Student: What surface of the target does this nanobody cover?

The target is a PAC domain-containing protein from Methylobacterium: MDHSDDVVSEAALIAALDASGGVGFWMWDIVNDDARADPVTALLFNISPARSRAGVSLAEILRAVYHEDQAHISQVILDCVQSGGSYTAEYRVQSPEGRLRWLFTRGHFYLDEAGHPTTGRGVVVEISDSKPTRTAFATRDGRTIEDALNKTADLCLSLHNAVSEFGDPRIVALTETLLLEIGKHLADRQRSGPNPSLH

The starting nanobody is: QVQLVESGGGMVQPGGSLRLSCAASGFFFHIYSMSWVRRAPGKGPEWVSTISGLRGKANYADSVKGRFTISRDNAKNTLYLQMNSLKPEDTALYYCAAELNRGEYYHWGQGTQVTVSS

Structure prediction before any mutation:
Amino acid sequence: MDHSDDVVSEAALIAALDASGGVGFWMWDIVNDDARADPVTALLFNISPARSRAGVSLAEILRAVYHEDQAHISQVILDCVQSGGSYTAEYRVQSPEGRLRWLFTRGHFYLDEAGHPTTGRGVVVEISDSKPTRTAFATRDGRTIEDALNKTADLCLSLHNAVSEFGDPRIVALTETLLLEIGKHLADRQRSGPNPSLH
Amino acid sequence: QVQLVESGGGMVQPGGSLRLSCAASGFFFHIYSMSWVRRAPGKGPEWVSTISGLRGKANYADSVKGRFTISRDNAKNTLYLQMNSLKPEDTALYYCAAELNRGEYYHWGQGTQVTVSS
């Protein structure tokens, strides 16, 4: 656990993906630009688990995003941060060795009572083998979330946000387990591809 | 290619003012925390100020608080440093830097010289 937590490697990533079922999560203190993630998400973005636990900037996270996808994904995230609310994105990340992987992310950004961004939370799903025709995209949700799975995911992200402020470590851990299970359902839906009737 | 180009340095008397600019290109400026770092003759680098991209939160070294103001214009990809009440101790080569993480820099400019003397 010691110095291996400082290592970013394909072997570590493959082991983490196998253990998690391809799902991870992240949290972001926007005020201080302090992002943290579970080991799966950290390794997907070329960040050691130890460094991710210590906190990294959004800039470091987005450096893993494939260069053709960076501008669009960054702009949609920034727009969503300012307005608050949820986004969905599919994009590529590139390992230091050059290997590309496709990711799905659903994130939610929170505002304070004055309308200023405070925190963000999300799930990340590795989807490389489930999307036969690949175009990067990022889409913000409208004011009302009508899709039941998206609504469930957003409520779980909000629960995770709330319990981290008051929470007993046991309640936080249970919430994270639930979030990963919801992430698996999102992953399964993404492997089926987009369905317009799920609006 | 990533570039950071500083300008606005020069010679000024104690108590005077200067405004430094840093033009950025080749990366998505908006997401990066941006810093001014200075190097006085014979000294190592000294952090001056940082402004976040997302919230525009500014932080300053104690030695410049109340005298310097950092700002950015994300639409123009430009970072600024307004320096007032300049002292001889402010004489240094001033660098613009894009932060990767706190205290860890992704790219640096070439620097612009500020000289404060009577």
């Amino acid at each position: 656990m010691d110095h291996s937590d400082d290592v970013v490697s394909e072997a570590a990533l493959i082991a983490a993906l196998d253990a998690s079922g391809g799902v991870g999560f992240w949290m972001w203190d926007i005020v201080n630009d302090d992002a943290r993630a579970d080991p799966v998400t950290a390794l997907l973005f070329n960040i050691s688990p130890a460094r991710s636990r210590a906190g990294v900037s959004l800039a470091e996270i987005l450096r893993a995003v494939y260069h053709e996808d960076q501008a669009h994904i960054s702009q949609v995230i920034l727009d969503c941060v300012q307005s608050g609310g949820s986004y969905t994105a599919e994009y590529r990340v590139q390992s230091p060795e050059g290997r590309l992987r496709w990711l799905f992310t659903r994130g939610h950004f929170y505002l304070d009572e004055a309308g200023h961004p405070t925190t963000g939370r999300g799930v990340v799903v590795e989807i490389s083998d489930s999307k036969p025709t690949r175009t990067a995209f990022a889409t913000r949700d409208g004011r009302t979330i009508e899709d039941a799975l998206n609504k469930t995911a957003d409520l779980c992200l909000s629960l995770h946000n709330a319990v981290s402020e008051f929470g007993d470590p046991r309640i936080v851990a249970l919430t994270e387990t639930l979030l990963l299970e919801i992430g698996k359902h999102l992953a399964d839906r993404q492997r089926s591809g987009p369905n317009p009737s799920l609006h | 290619q990533v570039q950071l180009v500083e300008s606005g340095g020069g010679m000024v008397q104690p108590g005077g003012s200067l405004r430094l600019s840093c033009a950025a290109s080749g990366f998505f400026f908006h997401i990066y925390s941006m810093s001014w770092v200075r190097r006085a003759p014979g000294k190592g680098p000294e952090w001056v100020s940082t402004i976040s991209g997302l919230r525009g939160k500014a932080n300053y070294a104690d030695s410049v608080k109340g005298r310097f103001t950092i700002s950015r214009d994300n639409a123009k990809n430009t970072l600024y440093l307004q320096m007032n009440s300049l002292k001889p101790e402010d004489t240094a080569l001033y660098y613009c830097a894009a932060e990767l993480n706190r205290g860890e820099y992704y790219h640096w400019g070439q620097g612009t010289q500020v000289t404060v003397s009577s």

Tutor: A largely helical patch, with hydrophobic target residues such as Trp28, Leu62 and Leu78 and charged ones such as Arg51, Glu60 and Arg63. Numbering is sequential along each chain, with no antibody scheme. All structures and binding effects here are computed, not measured.

Student: Any binding benefit from Y32K?

Tutor: None, it's a large predicted liability. The binder's Tyr32, in CDR1, rests against target Ala59, and with lysine no reliable pose emerges. A charge probably suits that nonpolar spot poorly.

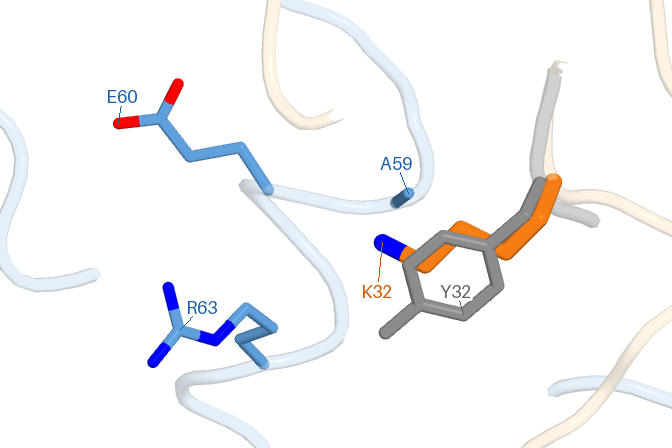
Y32K laid onto the parent's pose near target Ala59, Glu60 and Arg63, with the old side chain gray, the new one orange and target residues blue. Only one of the repeated predictions is pictured each time, with dashes for its possible hydrogen bonds; the text counts only contacts that most of the models share.

Student: What does L100E do to the strength of the complex?

Tutor: It's predicted to weaken it. In CDR3, Leu100 lies against target Glu60 and Arg63, and its backbone hydrogen-bonds to target Ser57. Glutamate leaves the pose uncertain, perhaps because Glu60 repels it.

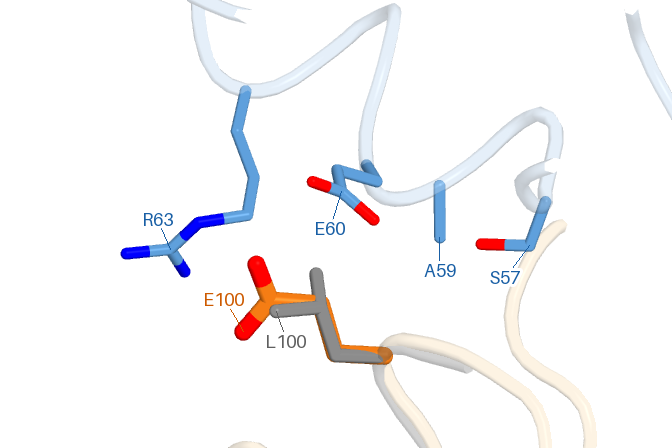
L100E beside target Ser57, Ala59, Glu60 and Arg63.

Student: What's R102L likely to do to binding?

Tutor: Likely diminish it greatly. Leucine cannot form the salt bridge between CDR3's Arg102 and target Asp34, which may be why no convincing complex appears.

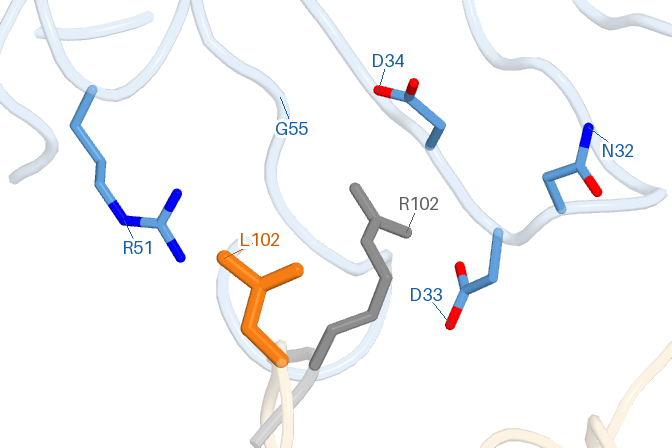
R102L near target Asp33, Asp34 and Arg51.

Student: Is E104Q likely to make the binder stickier?

Tutor: No, it's predicted to be less sticky. Glu104 in CDR3 pairs with target Arg51. Glutamine keeps the shape without the charge, and the binder's placement becomes doubtful.

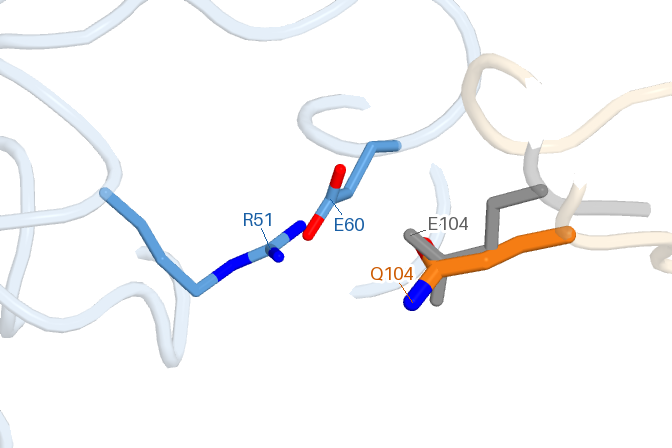
E104Q with target Arg51 and Glu60.

Student: What is the expected binding outcome of Y106V?

Tutor: Probably improved binding, so this becomes the parent, the design that further edits build on. CDR3's Tyr106 leans on target Arg63, whereas valine only grazes it. The contacts don't explain the gain.

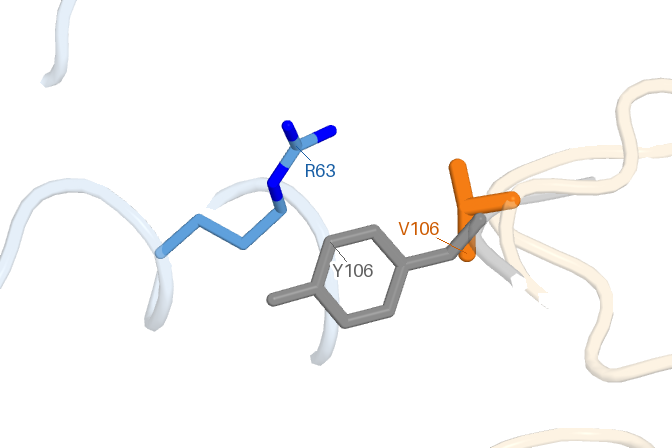
Y106V beside target Arg63.

Student: Any benefit from L100E on this new parent?

Tutor: None, and the predicted cost is now large. The binder's leucine sits against target Ala59, Glu60 and Arg63, and glutamate again gives no dependable pose. That supports a need for nonpolar packing here.

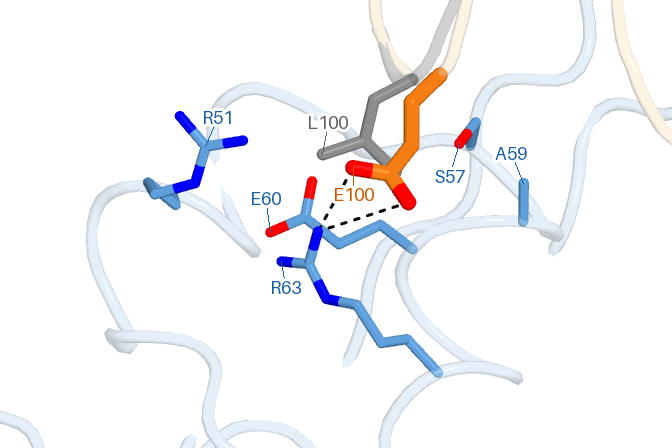
L100E among target Arg51, Ser57, Ala59, Glu60 and Arg63.

Student: What does N101F do to the strength of the complex?

Tutor: It weakens it sharply in the model. CDR3's Asn101 hydrogen-bonds to target Glu60 and the backbone of target Ser57. A bulky phenyl ring offers no such bonds, plausibly explaining why the pose is unresolved.

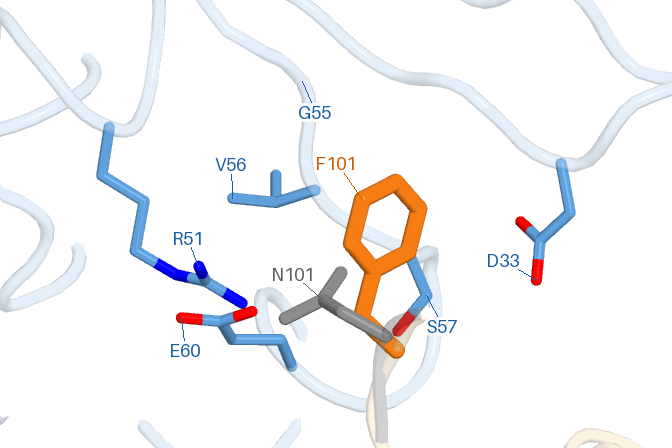
N101F near target Val56, Ser57 and Glu60.

Student: What's K57Q likely to do to binding?

Tutor: Likely nothing, so the parent stays. Lys57 in CDR2 only brushes target Asn32, and glutamine makes no lasting contact. The binder's Arg55 also loses its hydrogen bond to the backbone of target Pro117, apparently at little cost.

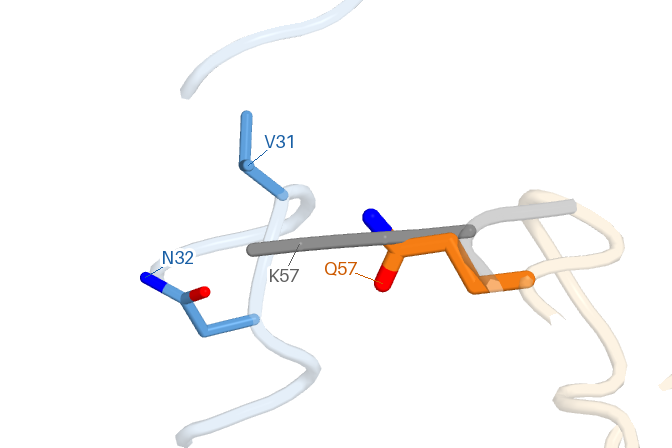
K57Q beside target Val31 and Asn32.

Student: Is I31Y likely to make the binder stickier?

Tutor: No, expect it to be less sticky. Ile31 in CDR1 nestles against target Ala59, Leu62 and Leu78. Tyrosine meets target Leu58, Leu62 and Ser74 and hydrogen-bonds to the backbone at Ser74 and Leu78, while binder Glu104 no longer sits near the like charge of target Glu60. Those changes sound helpful, but the compact isoleucine may simply fit better.

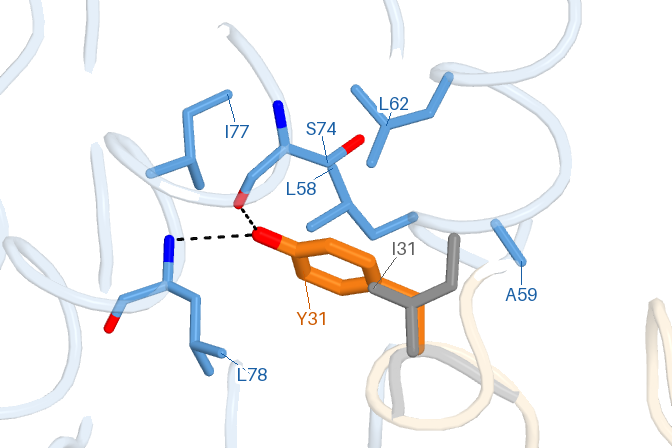
I31Y among target Leu58, Ala59, Leu62, Ser74 and Leu78.

Student: What is the expected outcome of N101S?

Tutor: Probably unchanged binding, and the parent keeps asparagine. Serine preserves the hydrogen bonds to target Glu60 and the Ser57 backbone, bonds further to Ser57 and touches target Val56. A small polar side chain seems sufficient.

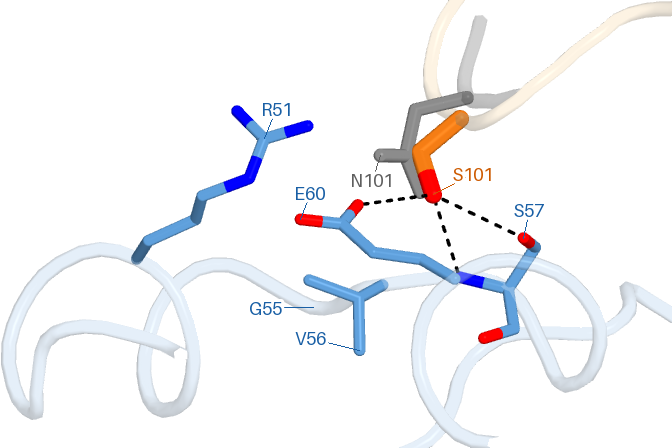
N101S with target Val56, Ser57 and Glu60.

Student: Any binding benefit from L54D?

Tutor: None, it's a severe predicted liability. CDR2's Leu54 lies against target Trp28, and aspartate yields no trustworthy pose. Stripping water from a charge to place it on a hydrophobic surface is probably too costly.

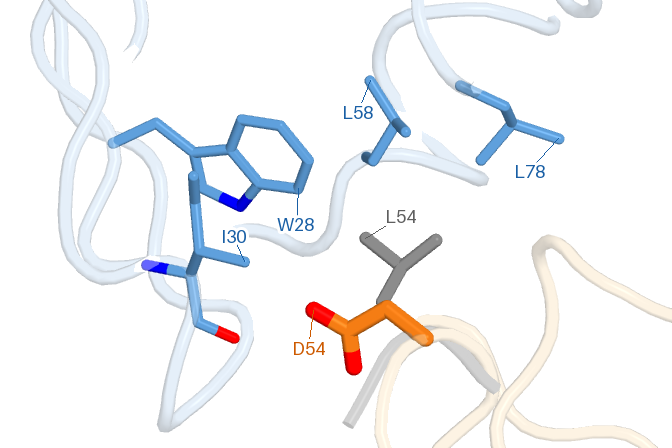
L54D laid onto the parent's pose near target Trp28, Ile30, Leu58 and Leu78.

Student: What does R55K do to the strength of the complex?

Tutor: It's computed to weaken it greatly. CDR2's Arg55 hydrogen-bonds to the backbone of target Pro117. Lysine rests on target Val31 instead, and binder Ile31 loses contact with target Leu62. The Pro117 bond vanishes harmlessly with K57Q, so its loss alone is an unlikely explanation.

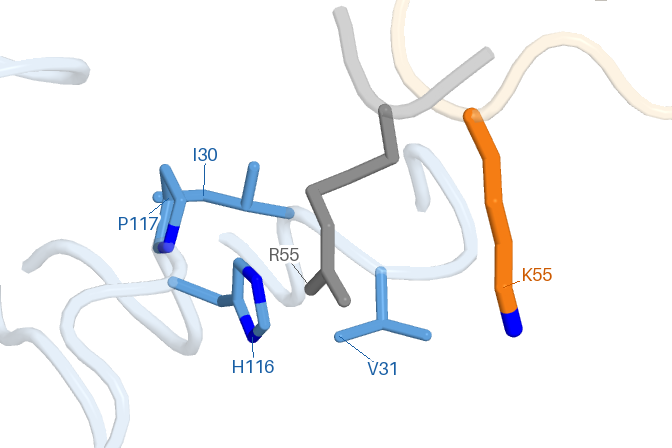
R55K near target Ile30, Val31, His116 and Pro117.

Student: What are L100E, N101S and R102K together likely to do to binding?

Tutor: Likely diminish it greatly. In the parent, Leu100 and Asn101 hold the target around Ser57 and Glu60, while Arg102 now has no stable partner. The variant cannot be placed reliably. Earlier rounds make L100E the main suspect, though this round doesn't separate the edits.

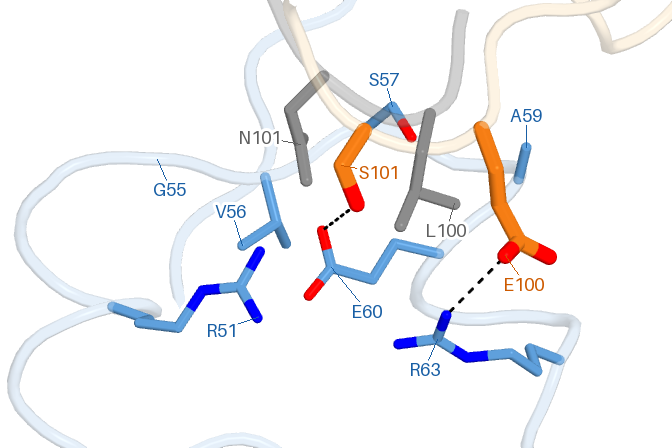
L100E and N101S beside target Ser57, Ala59, Glu60 and Arg63.

Student: Are F28Q, L54M and R55G together likely to make the binder stickier?

Tutor: Yes, it's predicted to be stickier, and all three carry forward. In CDR1, Phe28 touches target Ser74 and Leu78, whereas Gln28 meets target Ala71, and neighbouring binder His30 gains packing and hydrogen bonds with Ser74. In CDR2, Met54 keeps leucine's contact with target Trp28 and extends to target Leu58, Ile77, Leu78 and Val81. Binder Gly55 gives up the Pro117 bond and just skims target Ile30, and binder Glu104 loses its salt bridge to target Arg51. Fuller hydrophobic packing may outweigh those losses, but no single edit can take the credit.

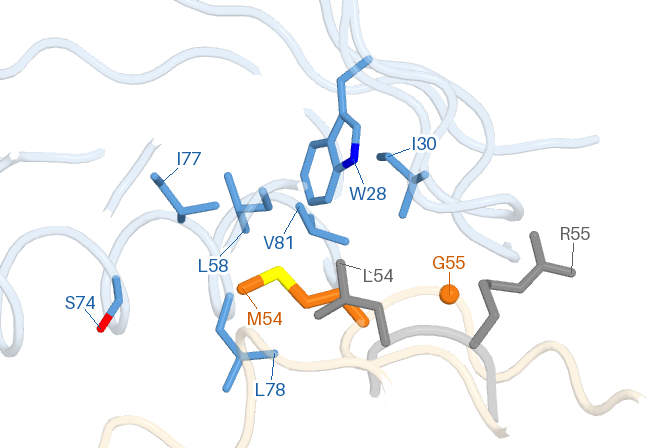
L54M and R55G among target Trp28, Ile30, Leu58, Ile77, Leu78 and Val81.

Student: What is the expected binding outcome of H30R?

Tutor: Probably unchanged binding, so histidine stays. Arginine keeps the contact with target Leu78 and trades the bonds to target Ser74 for a salt bridge with target Asp79. Binder Ile31 shifts from target Ala59 to Leu78, binder Met54 from target Trp28 to Gln82, and binder Gln28 leaves target Ala71. Gains and losses seem to cancel.

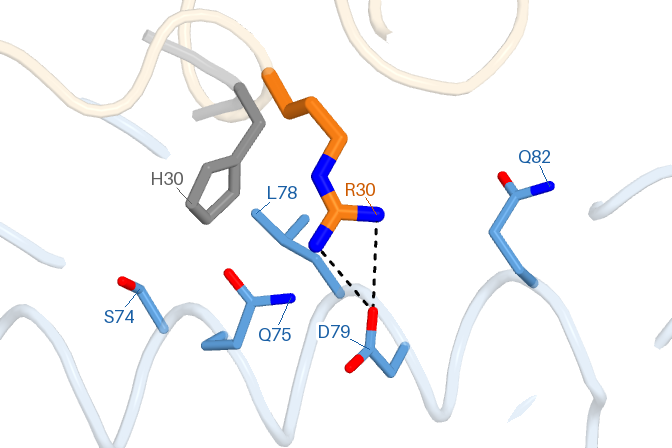
H30R near target Ser74, Leu78 and Asp79.

Student: Any binding benefit from Y32R?

Tutor: None, the predicted penalty is large. Binder Tyr32 still sits on target Ala59, and arginine, like lysine, leaves no credible pose. Losing the ring, adding a charge or both could be responsible.

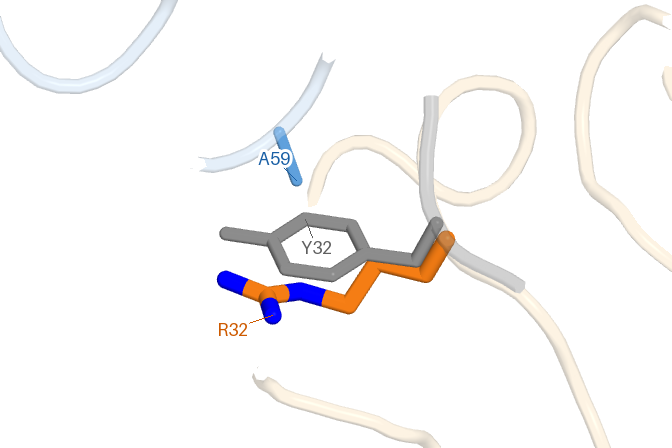
Y32R beside target Ala59.

Student: What does S52T do to the strength of the complex?

Tutor: It's predicted to strengthen it, and the edit is kept. CDR2's Ser52 hardly reaches target Ile30 and Val31. Threonine hydrogen-bonds to the Val31 backbone and fits against target Asn32 and Asp33. Its extra methyl may fill space and orient the hydroxyl.

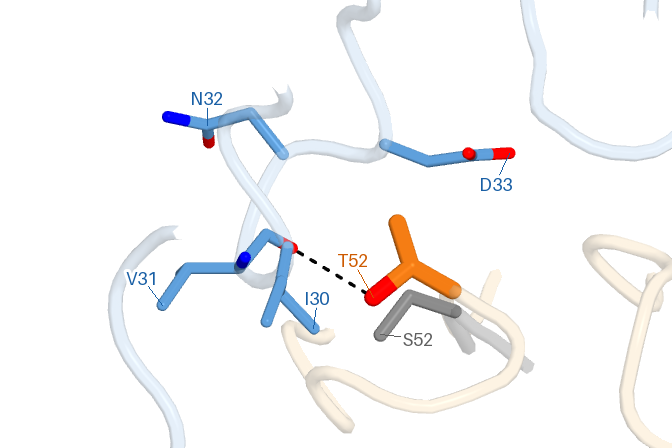
S52T with target Ile30, Val31, Asn32 and Asp33.

Student: Which design ranks best overall?

Tutor: The one carrying F28Q, S52T, L54M, R55G and Y106V. It is predicted to bind far better than the start, with a confidently modelled interface.

Its sequence is: QVQLVESGGGMVQPGGSLRLSCAASGFQFHIYSMSWVRRAPGKGPEWVSTITGMGGKANYADSVKGRFTISRDNAKNTLYLQMNSLKPEDTALYYCAAELNRGEYVHWGQGTQVTVSS

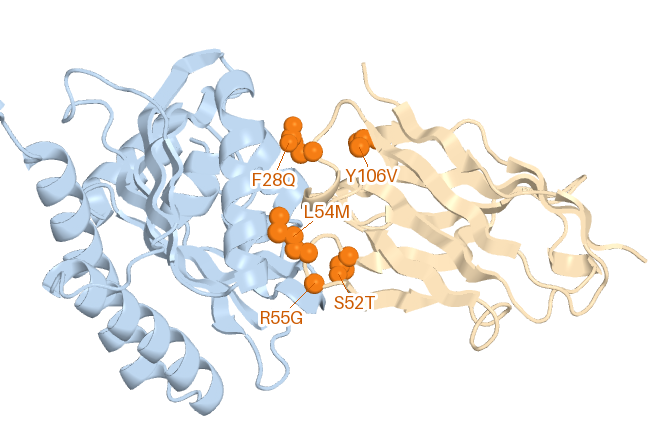
The whole final complex, with the target pale blue, the binder pale orange and side chains that differ from the start as orange spheres.

Student: So what does this target want from a binder?

Tutor: The predictions favor nonpolar packing bordered by small hydrogen-bonding groups. On the binder, that means compact Ile31 and aromatic Tyr32 around target Ala59, hydrophobic Met54 between target Trp28 and Leu78, and Leu100 against target Ala59, Glu60 and Arg63. Around these, they favor binder Thr52 bonding to the target's Val31 backbone, asparagine or serine at binder position 101 facing target Glu60, and histidine or arginine at binder position 30 beside target Leu78. Valine is preferred to tyrosine at binder position 106, while Gln28, Met54 and Gly55 are supported only as a set.

They disfavor, on the binder, positive charge at 32, acids at 54 or 100, aromatic bulk at 31 or 101, and lysine at 55. R102L and E104Q also cost the starting design predicted binding, although neither position's salt bridge persists in the final interface.